The target is the acyl-coenzyme A thioesterase THEM4 from Bacteria division WOR-3.

Target sequence: MPVKNSGNCFACGPNNEHGLRLDIRPNTEGVEFVFTPPARFQGWDGIVHGGIVSTLLDELIAWACSDRGFEAVTGELVVRFRKPLPVGRPVRGIGRIVREKGRLLVGESRLLDEAGETIAEAGGKMMKA

Starting nanobody binder, numbered sequentially: QVQLVESGGGLVQAGDSLRLSCAASGLTFSDYRMGWFRQAPGREREFVASISWRGASSYGTDSVKGRFAISRDNAKNTMYLQMNSLKPEDTAVYYCAAGRSRSGSGNYDYWGQGTQVTVSS

Folding the sequences together gives this model.
């Protein structure tokens, strides 16, 4: 199924004025970002909404697919929330592909606080477009 | 301050080969996806090929994929497009681009001024 990207992605699109505008870059095994979530992304006061956390984790896996040369859509994302993500504090995201078979790419992603401890993590099954 | 400078264009005969180069400065080259686009007069700009920072390539059409090869040398801050079996329909200005997009055909942040490739029959 063909997909298009006009720069309006909620997570990384430079043209989406209401988006996260994540600055994704390469690392040794995949991709990473640093992001400081503003208060407008909160769920409970001072705490980033779990949906935004999930978006961060999903985007890392999507970019990891792109790092392998593939445009992919999320077929399954399983998120484990370990602790709350405070608004206004930097979070480091990392993502990588751990398995590729046919149209399937299996990825992992994780969000780390300033001390390097896991805030949340995900596994994803991505389908090549 | 970022500059992308294409070279290697020219006038050739159908069936010939050309190698285009794109020299980049003012950016951390290894952090960028690089791409080639082309535009013939009166036509919209067309995606030709891209190469991720890790070296994974993609191509715009099957015709291009079988004849063109994109590569990069991060030590030289240079991207290349090897064009084989050139046809008159490949005649266009070829542009180098650099960006941080998930899609090879997607948004690019920086563009070169282009190099002319003309293929005569």
């Amino acid at each position: 199924m063909p997909v298009k990207n006009s720069g309006n992605c909620f997570a990384c699109g430079p043209n989406n004025e209401h988006g996260l505008r994540l600055d994704i870059r390469p690392n040794t095994e995949g991709v990473e970002f640093v992001f400081t979530p503003p208060a407008r992304f909160q769920g409970w006061d001072g705490i980033v909404h779990g949906g935004i956390v999930s978006t961060l984790l999903d985007e890392l896996i999507a970019w990891a697919c792109s790092d392998r040369g593939f445009e992919a859509v999320t077929g399954e994302l399983v998120v484990r929330f370990r602790k709350p993500l405070p608004v206004g504090r930097p979070v480091r995201g990392i993502g990588r592909i751990v398995r590729e078979k046919g149209r399937l790419l299996v990825g992992e992603s994780r969000l780390l606080d300033e001390a390097g401890e896991t805030i949340a993590e995900a596994g994803g099954k991505m389908m090549k477009a | 301050q970022v500059q992308l400078v294409e070279s290697g264009g020219g006038l050739v005969q159908a069936g010939d080969s050309l190698r285009l180069s794109c020299a980049a400065s003012g950016l951390t080259f290894s952090d960028y996806r690089m791409g080639w686009f082309r535009q013939a007069p009166g036509r919209e700009r067309e995606f030709v090929a891209s190469i991720s920072w890790r070296g994974a390539s993609s191509y715009g059409t099957d015709s291009v994929k079988g004849r063109f090869a994109i590569s990069r040398d991060n030590a030289k801050n240079t991207m290349y497009l090897q064009m084989n079996s050139l046809k008159p329909e490949d005649t266009a200005v070829y542009y180098c681009a650099a960006g941080r997009s998930r899609s090879g055909s997607g948004n690019y942040d920086y563009w070169g001024q282009g190099t002319q490739v003309t293929v005569s029959s």

All structures and outcomes described here are computed predictions, not experimental measurements.

The first design introduces A56F in the binder's CDR2, where alanine rests against target R68. According to the prediction, A56F makes the binder better at holding the target, so this design becomes the template, the best so far and the basis for further mutation. The ring reaches both R68 and G69. That broader contact probably outweighs losses elsewhere: binder R33 gives up a hydrogen bond to the target S66 backbone, and binder W53 its packing against V31 and D67.

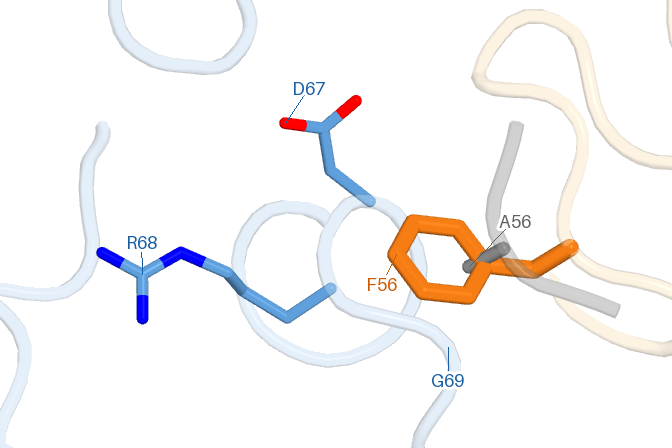
A56F near target D67, R68 and G69, with the old side chain gray, the new one orange and target residues blue. The close-ups each come from a single predicted structure, whose polar contacts are dashed; only those that persist from model to model count as bonds in the text.

In CDR3, N107W replaces an asparagine that lies against target P14. Compared with the template, it produces far looser predicted binding and is dropped. No reliable pose emerges, so contacts cannot explain the result; the loop as it stands may not accommodate so large a ring.

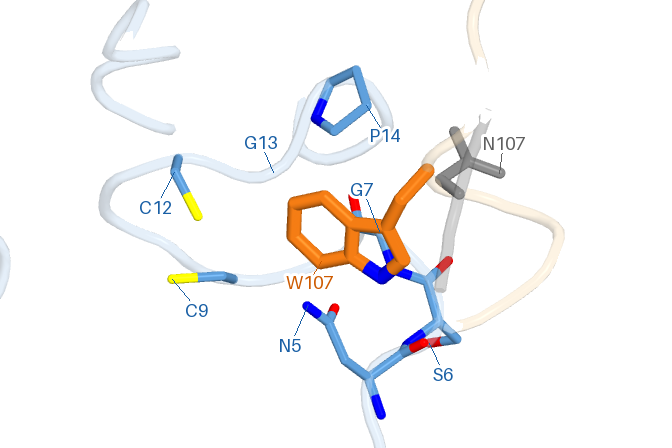
N107W overlaid on the template's pose, near target N5, G7 and P14.

Another design combines S101T, S103F and N107W. Binder S101 grazes target N5, W63 and S66, S103 hydrogen-bonds to E71, and N107 meets P14. This variant loses much of its predicted affinity, and the template stands. Its placement is uncertain, but the two added mutations evidently fail to rescue the tryptophan.

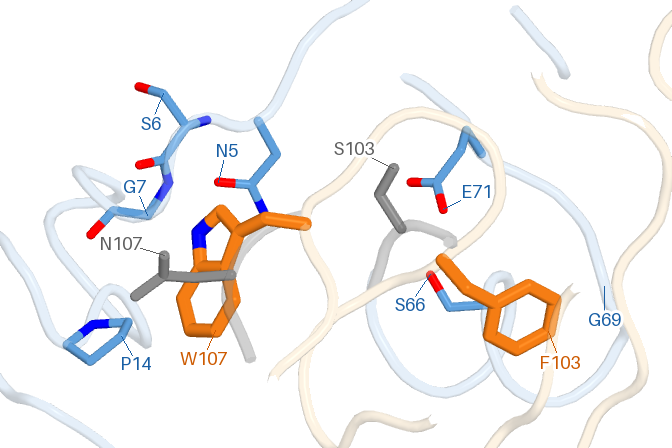
N107W and S103F near target N5, P14 and E71.

S103F and N107W are next joined by S105Q, at a serine that only brushes target N5; the other two sites contact E71 and P14 as before. The prediction makes this binder far worse at holding the target, and nothing is kept. The complex cannot be modelled with confidence, and N107W alone could account for the loss.

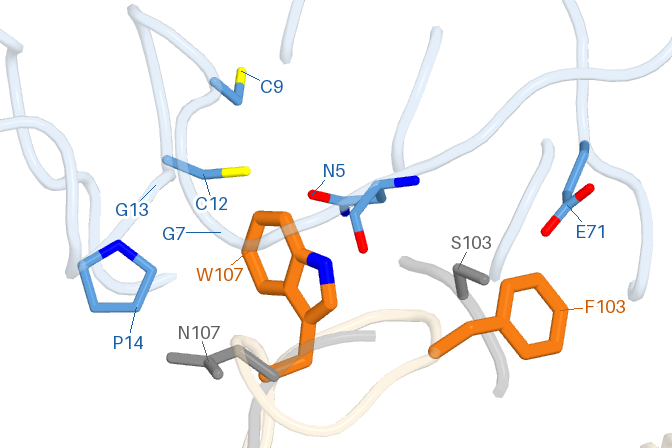
N107W and S103F overlaid on the template's pose, near target N5, P14 and E71.

F56M, S103G and N107G replace the binder's ring against target R68 and G69, its hydroxyl bonded to E71 and its asparagine beside P14. Together they produce much looser computed binding than the template, which is retained. No dependable pose is found. Two new glycines may leave CDR3 too flexible, although their effect cannot be separated from that of the methionine.

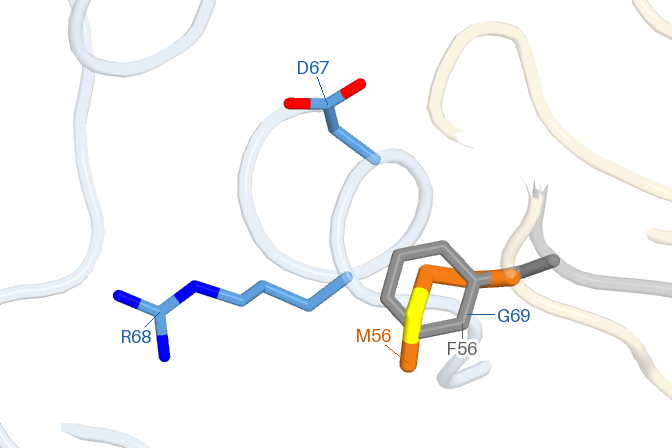
F56M near target D67, R68 and G69.

The following design carries R100W, S103K and N107S. Binder R100 forms a salt bridge with target D23 while lying against the like-charged R25, and S103 and N107 contact E71 and P14. The variant is predicted to lose affinity heavily and is discarded. Its binding mode is unresolved, with the removal of polar partners for D23 and E71 one plausible cause.

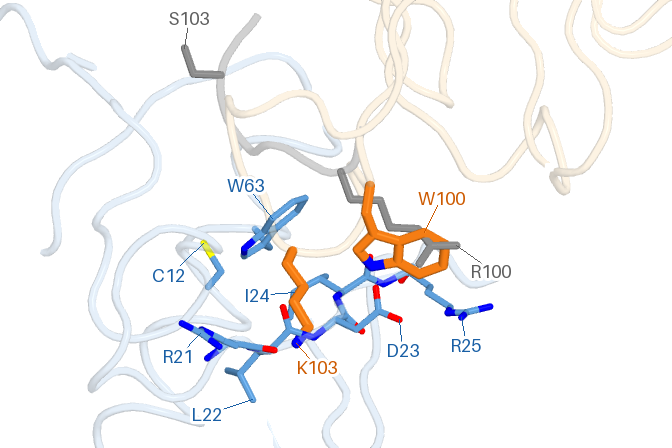
R100W and S103K overlaid on the template's pose, near target D23, R25 and W63.

D31E in CDR1 is then combined with G104A and N107W. Binder D31 leans on target P26, G104 has no steady partner, and N107 touches P14. According to the prediction, these mutations make the binder better at holding the target, and all three enter the template. The longer E31 gains a salt bridge to target R25 while keeping P26, A104 skims E71, and W107 covers G7 and P14. Since N107W alone is unfavorable, its companions appear to make the difference, perhaps through the added charge pair or a stiffer CDR3.

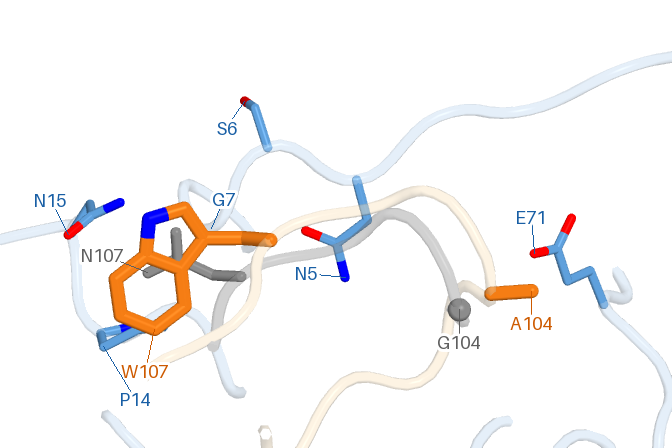
N107W and G104A near target G7, P14 and E71.

S30T, R54I and S101K alter all three binder loops. S30 and S101 lightly touch target P26 and W63, respectively, whereas R54 forms a salt bridge with D67 and hydrogen-bonds to the backbone of N27 and G30. Relative to the template, the set produces far looser modelled binding and is rejected. No trustworthy pose remains. R54I is the likeliest cause, because isoleucine can supply none of those polar interactions.

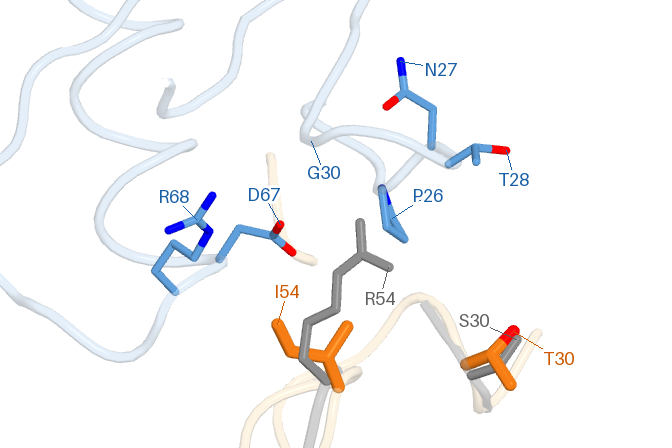
R54I and S30T overlaid on the template's pose, near target P26, N27, G30 and D67.

S101T, S103F and S105Q now appear together. Binder S101 grazes target W63, S103 hydrogen-bonds to E71, and S105 has no stable contact. This variant gains predicted affinity and becomes the template. T101 still grazes W63, F103 settles against N5, and Q105 brushes V3, K4, N5 and E71, while binder R102 loses its packing against S66. Wider coverage of the target's N-terminal segment may repay the lost hydrogen bond, though no single mutation can be credited. All three appeared in unsuccessful designs lacking E31 and A104, which suggests that the background matters.

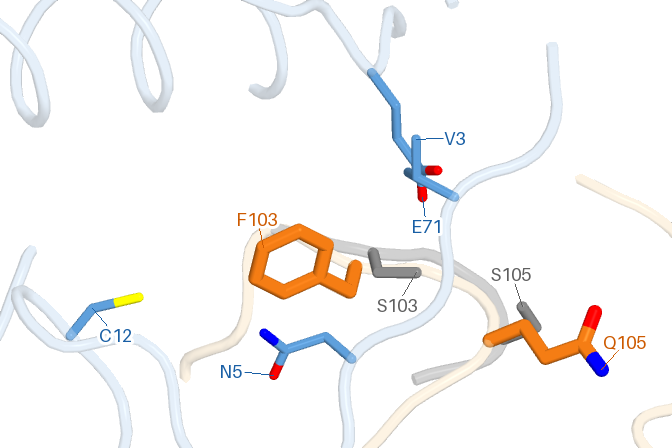
S103F and S105Q near target V3, N5 and E71.

The next mutations are F56Y, R102Q and F103L. Binder F56 lies against target R68 and G69, and F103 against N5; R102 pairs with E59, runs along A62 and W63, and hydrogen-bonds through its backbone to S66. The prediction leaves this binder far worse at holding the target, so the template is unchanged. Y56 keeps the same partners, L103 reaches V3, K4, N5 and E71, and Q102 retains W63 and S66 but loses E59 and A62. The missing salt bridge is the most plausible explanation.

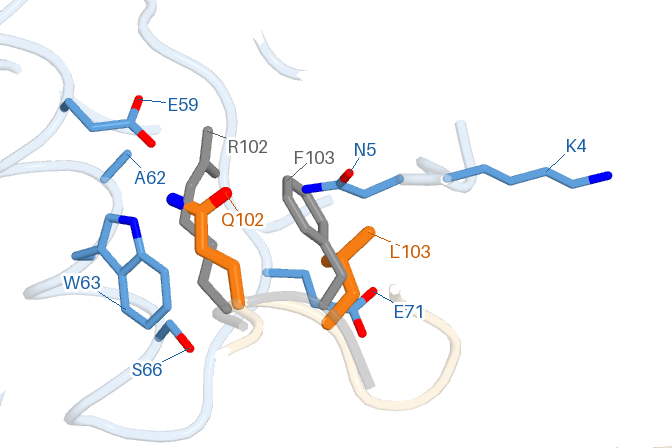
R102Q and F103L near target N5, E59, A62 and W63.

E31W, R54M and R102Y replace the binder residues that form salt bridges with target R25, D67 and E59, respectively. Compared with the template, they produce much looser predicted binding and are not adopted. The binder cannot be placed reliably, and hydrophobic bulk is presumably a poor substitute for these charge pairs.

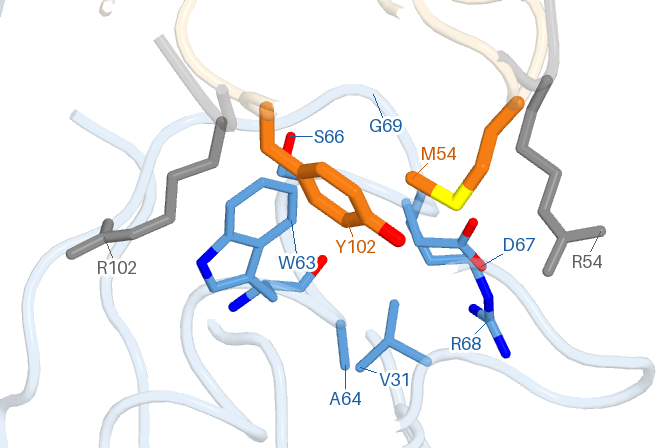
R102Y and R54M overlaid on the template's pose, near target W63, S66 and D67.

D109R reverses the charge of a CDR3 residue in only marginal contact with target P14. The variant gains computed affinity and becomes the template. R109 has no steady target partner, so direct contacts do not explain the gain.

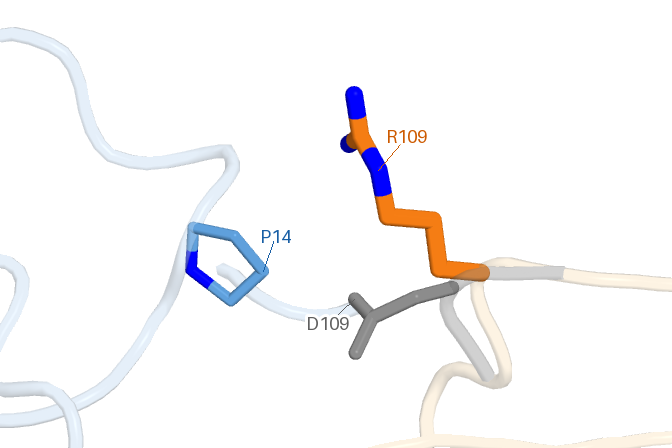
D109R near target P14.

S30I, R102M and W107Q follow. Binder S30 skims target P26, and R102 engages E59, A62, W63 and S66. W107 by now rests against S6, G7, P14 and N15, with its backbone hydrogen-bonded to that of N5. According to the prediction, the mutations make the binder far worse at holding the target, and none is kept. No convincing pose is obtained, possibly because a salt bridge and a broad aromatic surface disappear together.

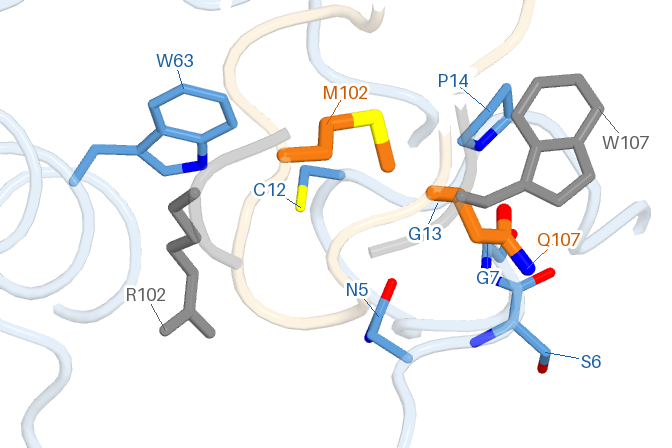
R102M and W107Q overlaid on the template's pose, near target N5, G7, P14 and W63.

R100N removes the binder arginine that pairs with target D23 and presses against R25. It produces predicted binding roughly equivalent to that of the template, which keeps R100. N100 hydrogen-bonds to the target I24 backbone, and binder W53 regains contact with V31. These gains, with relief of the repulsion from R25, may offset the lost salt bridge.

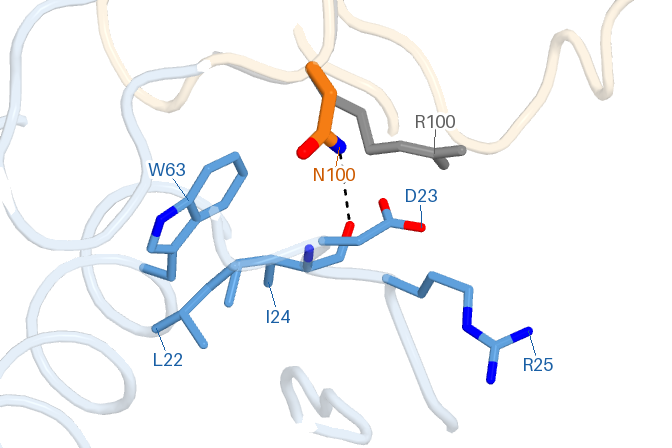
R100N near target D23, I24 and R25.

F56Y, on its own, adds a hydroxyl to the binder ring beside target R68 and G69. The variant approximately keeps its predicted affinity, and F56 stays. Tyrosine preserves both contacts and also reaches D67, suggesting that the shared ring does the work. The earlier loss with F56Y therefore more likely arose from R102Q or F103L.

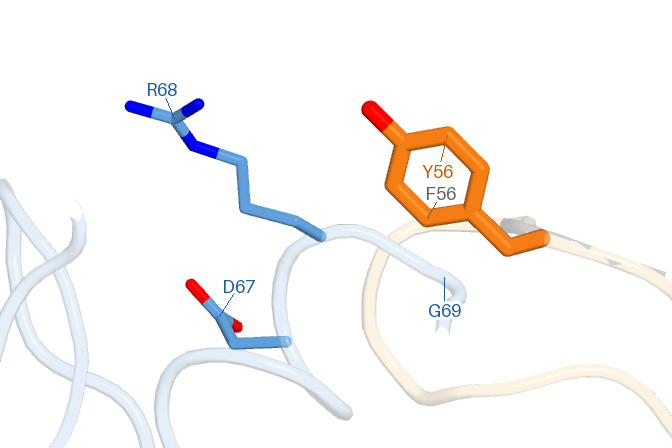
F56Y near target D67, R68 and G69.

F56I, R100P and A104G change binder sites facing target R68 and G69, D23 and R25, and E71, to which the A104 backbone now hydrogen-bonds. The prediction makes this binder far worse at holding the target, and the template stands. Its pose is undetermined. Proline and glycine could disturb the shape of CDR3, although losing the ring at position 56 may also contribute.

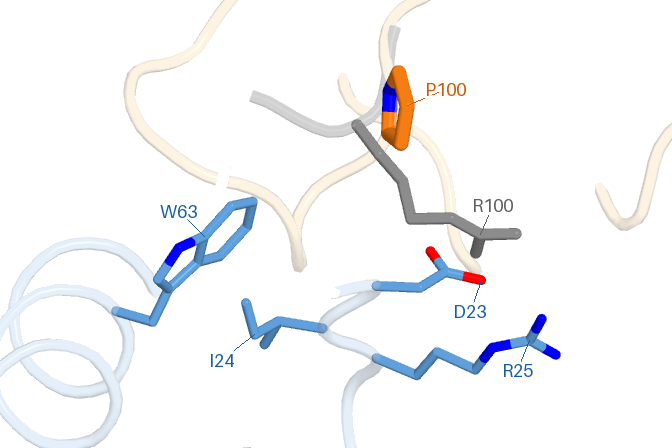
R100P overlaid on the template's pose, near target D23, I24 and R25.

The best design overall carries D31E, A56F, S101T, S103F, G104A, S105Q, N107W and D109R. It is predicted to bind far better than the starting nanobody, with a confidently modelled interface.

Final sequence: QVQLVESGGGLVQAGDSLRLSCAASGLTFSEYRMGWFRQAPGREREFVASISWRGFSSYGTDSVKGRFAISRDNAKNTMYLQMNSLKPEDTAVYYCAAGRTRFAQGWYRYWGQGTQVTVSS

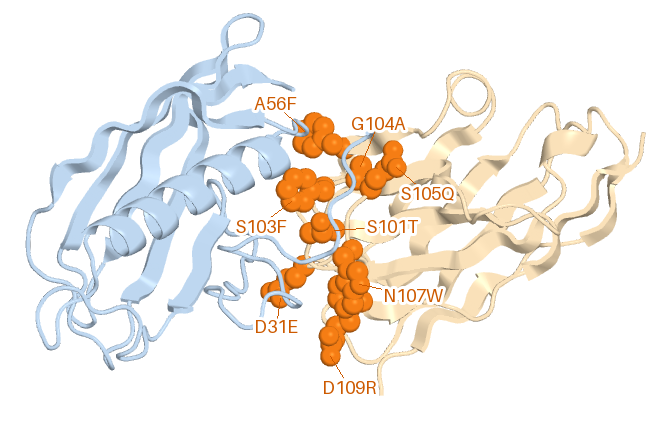
The final complex, with the target pale blue, the binder pale orange and side chains differing from the start as orange spheres.

The predictions favor a binder that complements the target's charges: R102 against E59, R54 against D67 and the N27 and G30 backbone, and E31 against R25. They also favor aromatic side chains, with W53 against target I24 to P26 and W63, phenylalanine or tyrosine at 56 against R68 and G69, F103 against N5, and W107 across S6, G7, P14 and N15. Hydrogen bonds from binder R33 to S66, and from the CDR3 backbone to N5 and E71, complete the interface. Binder position 100 accepts arginine or asparagine, and 109 prefers arginine to aspartate. The predictions disfavor W107 without E31 and A104 and, on the evidence of combined mutations only, neutral replacements for R54 or R102 and new glycine or proline in CDR3.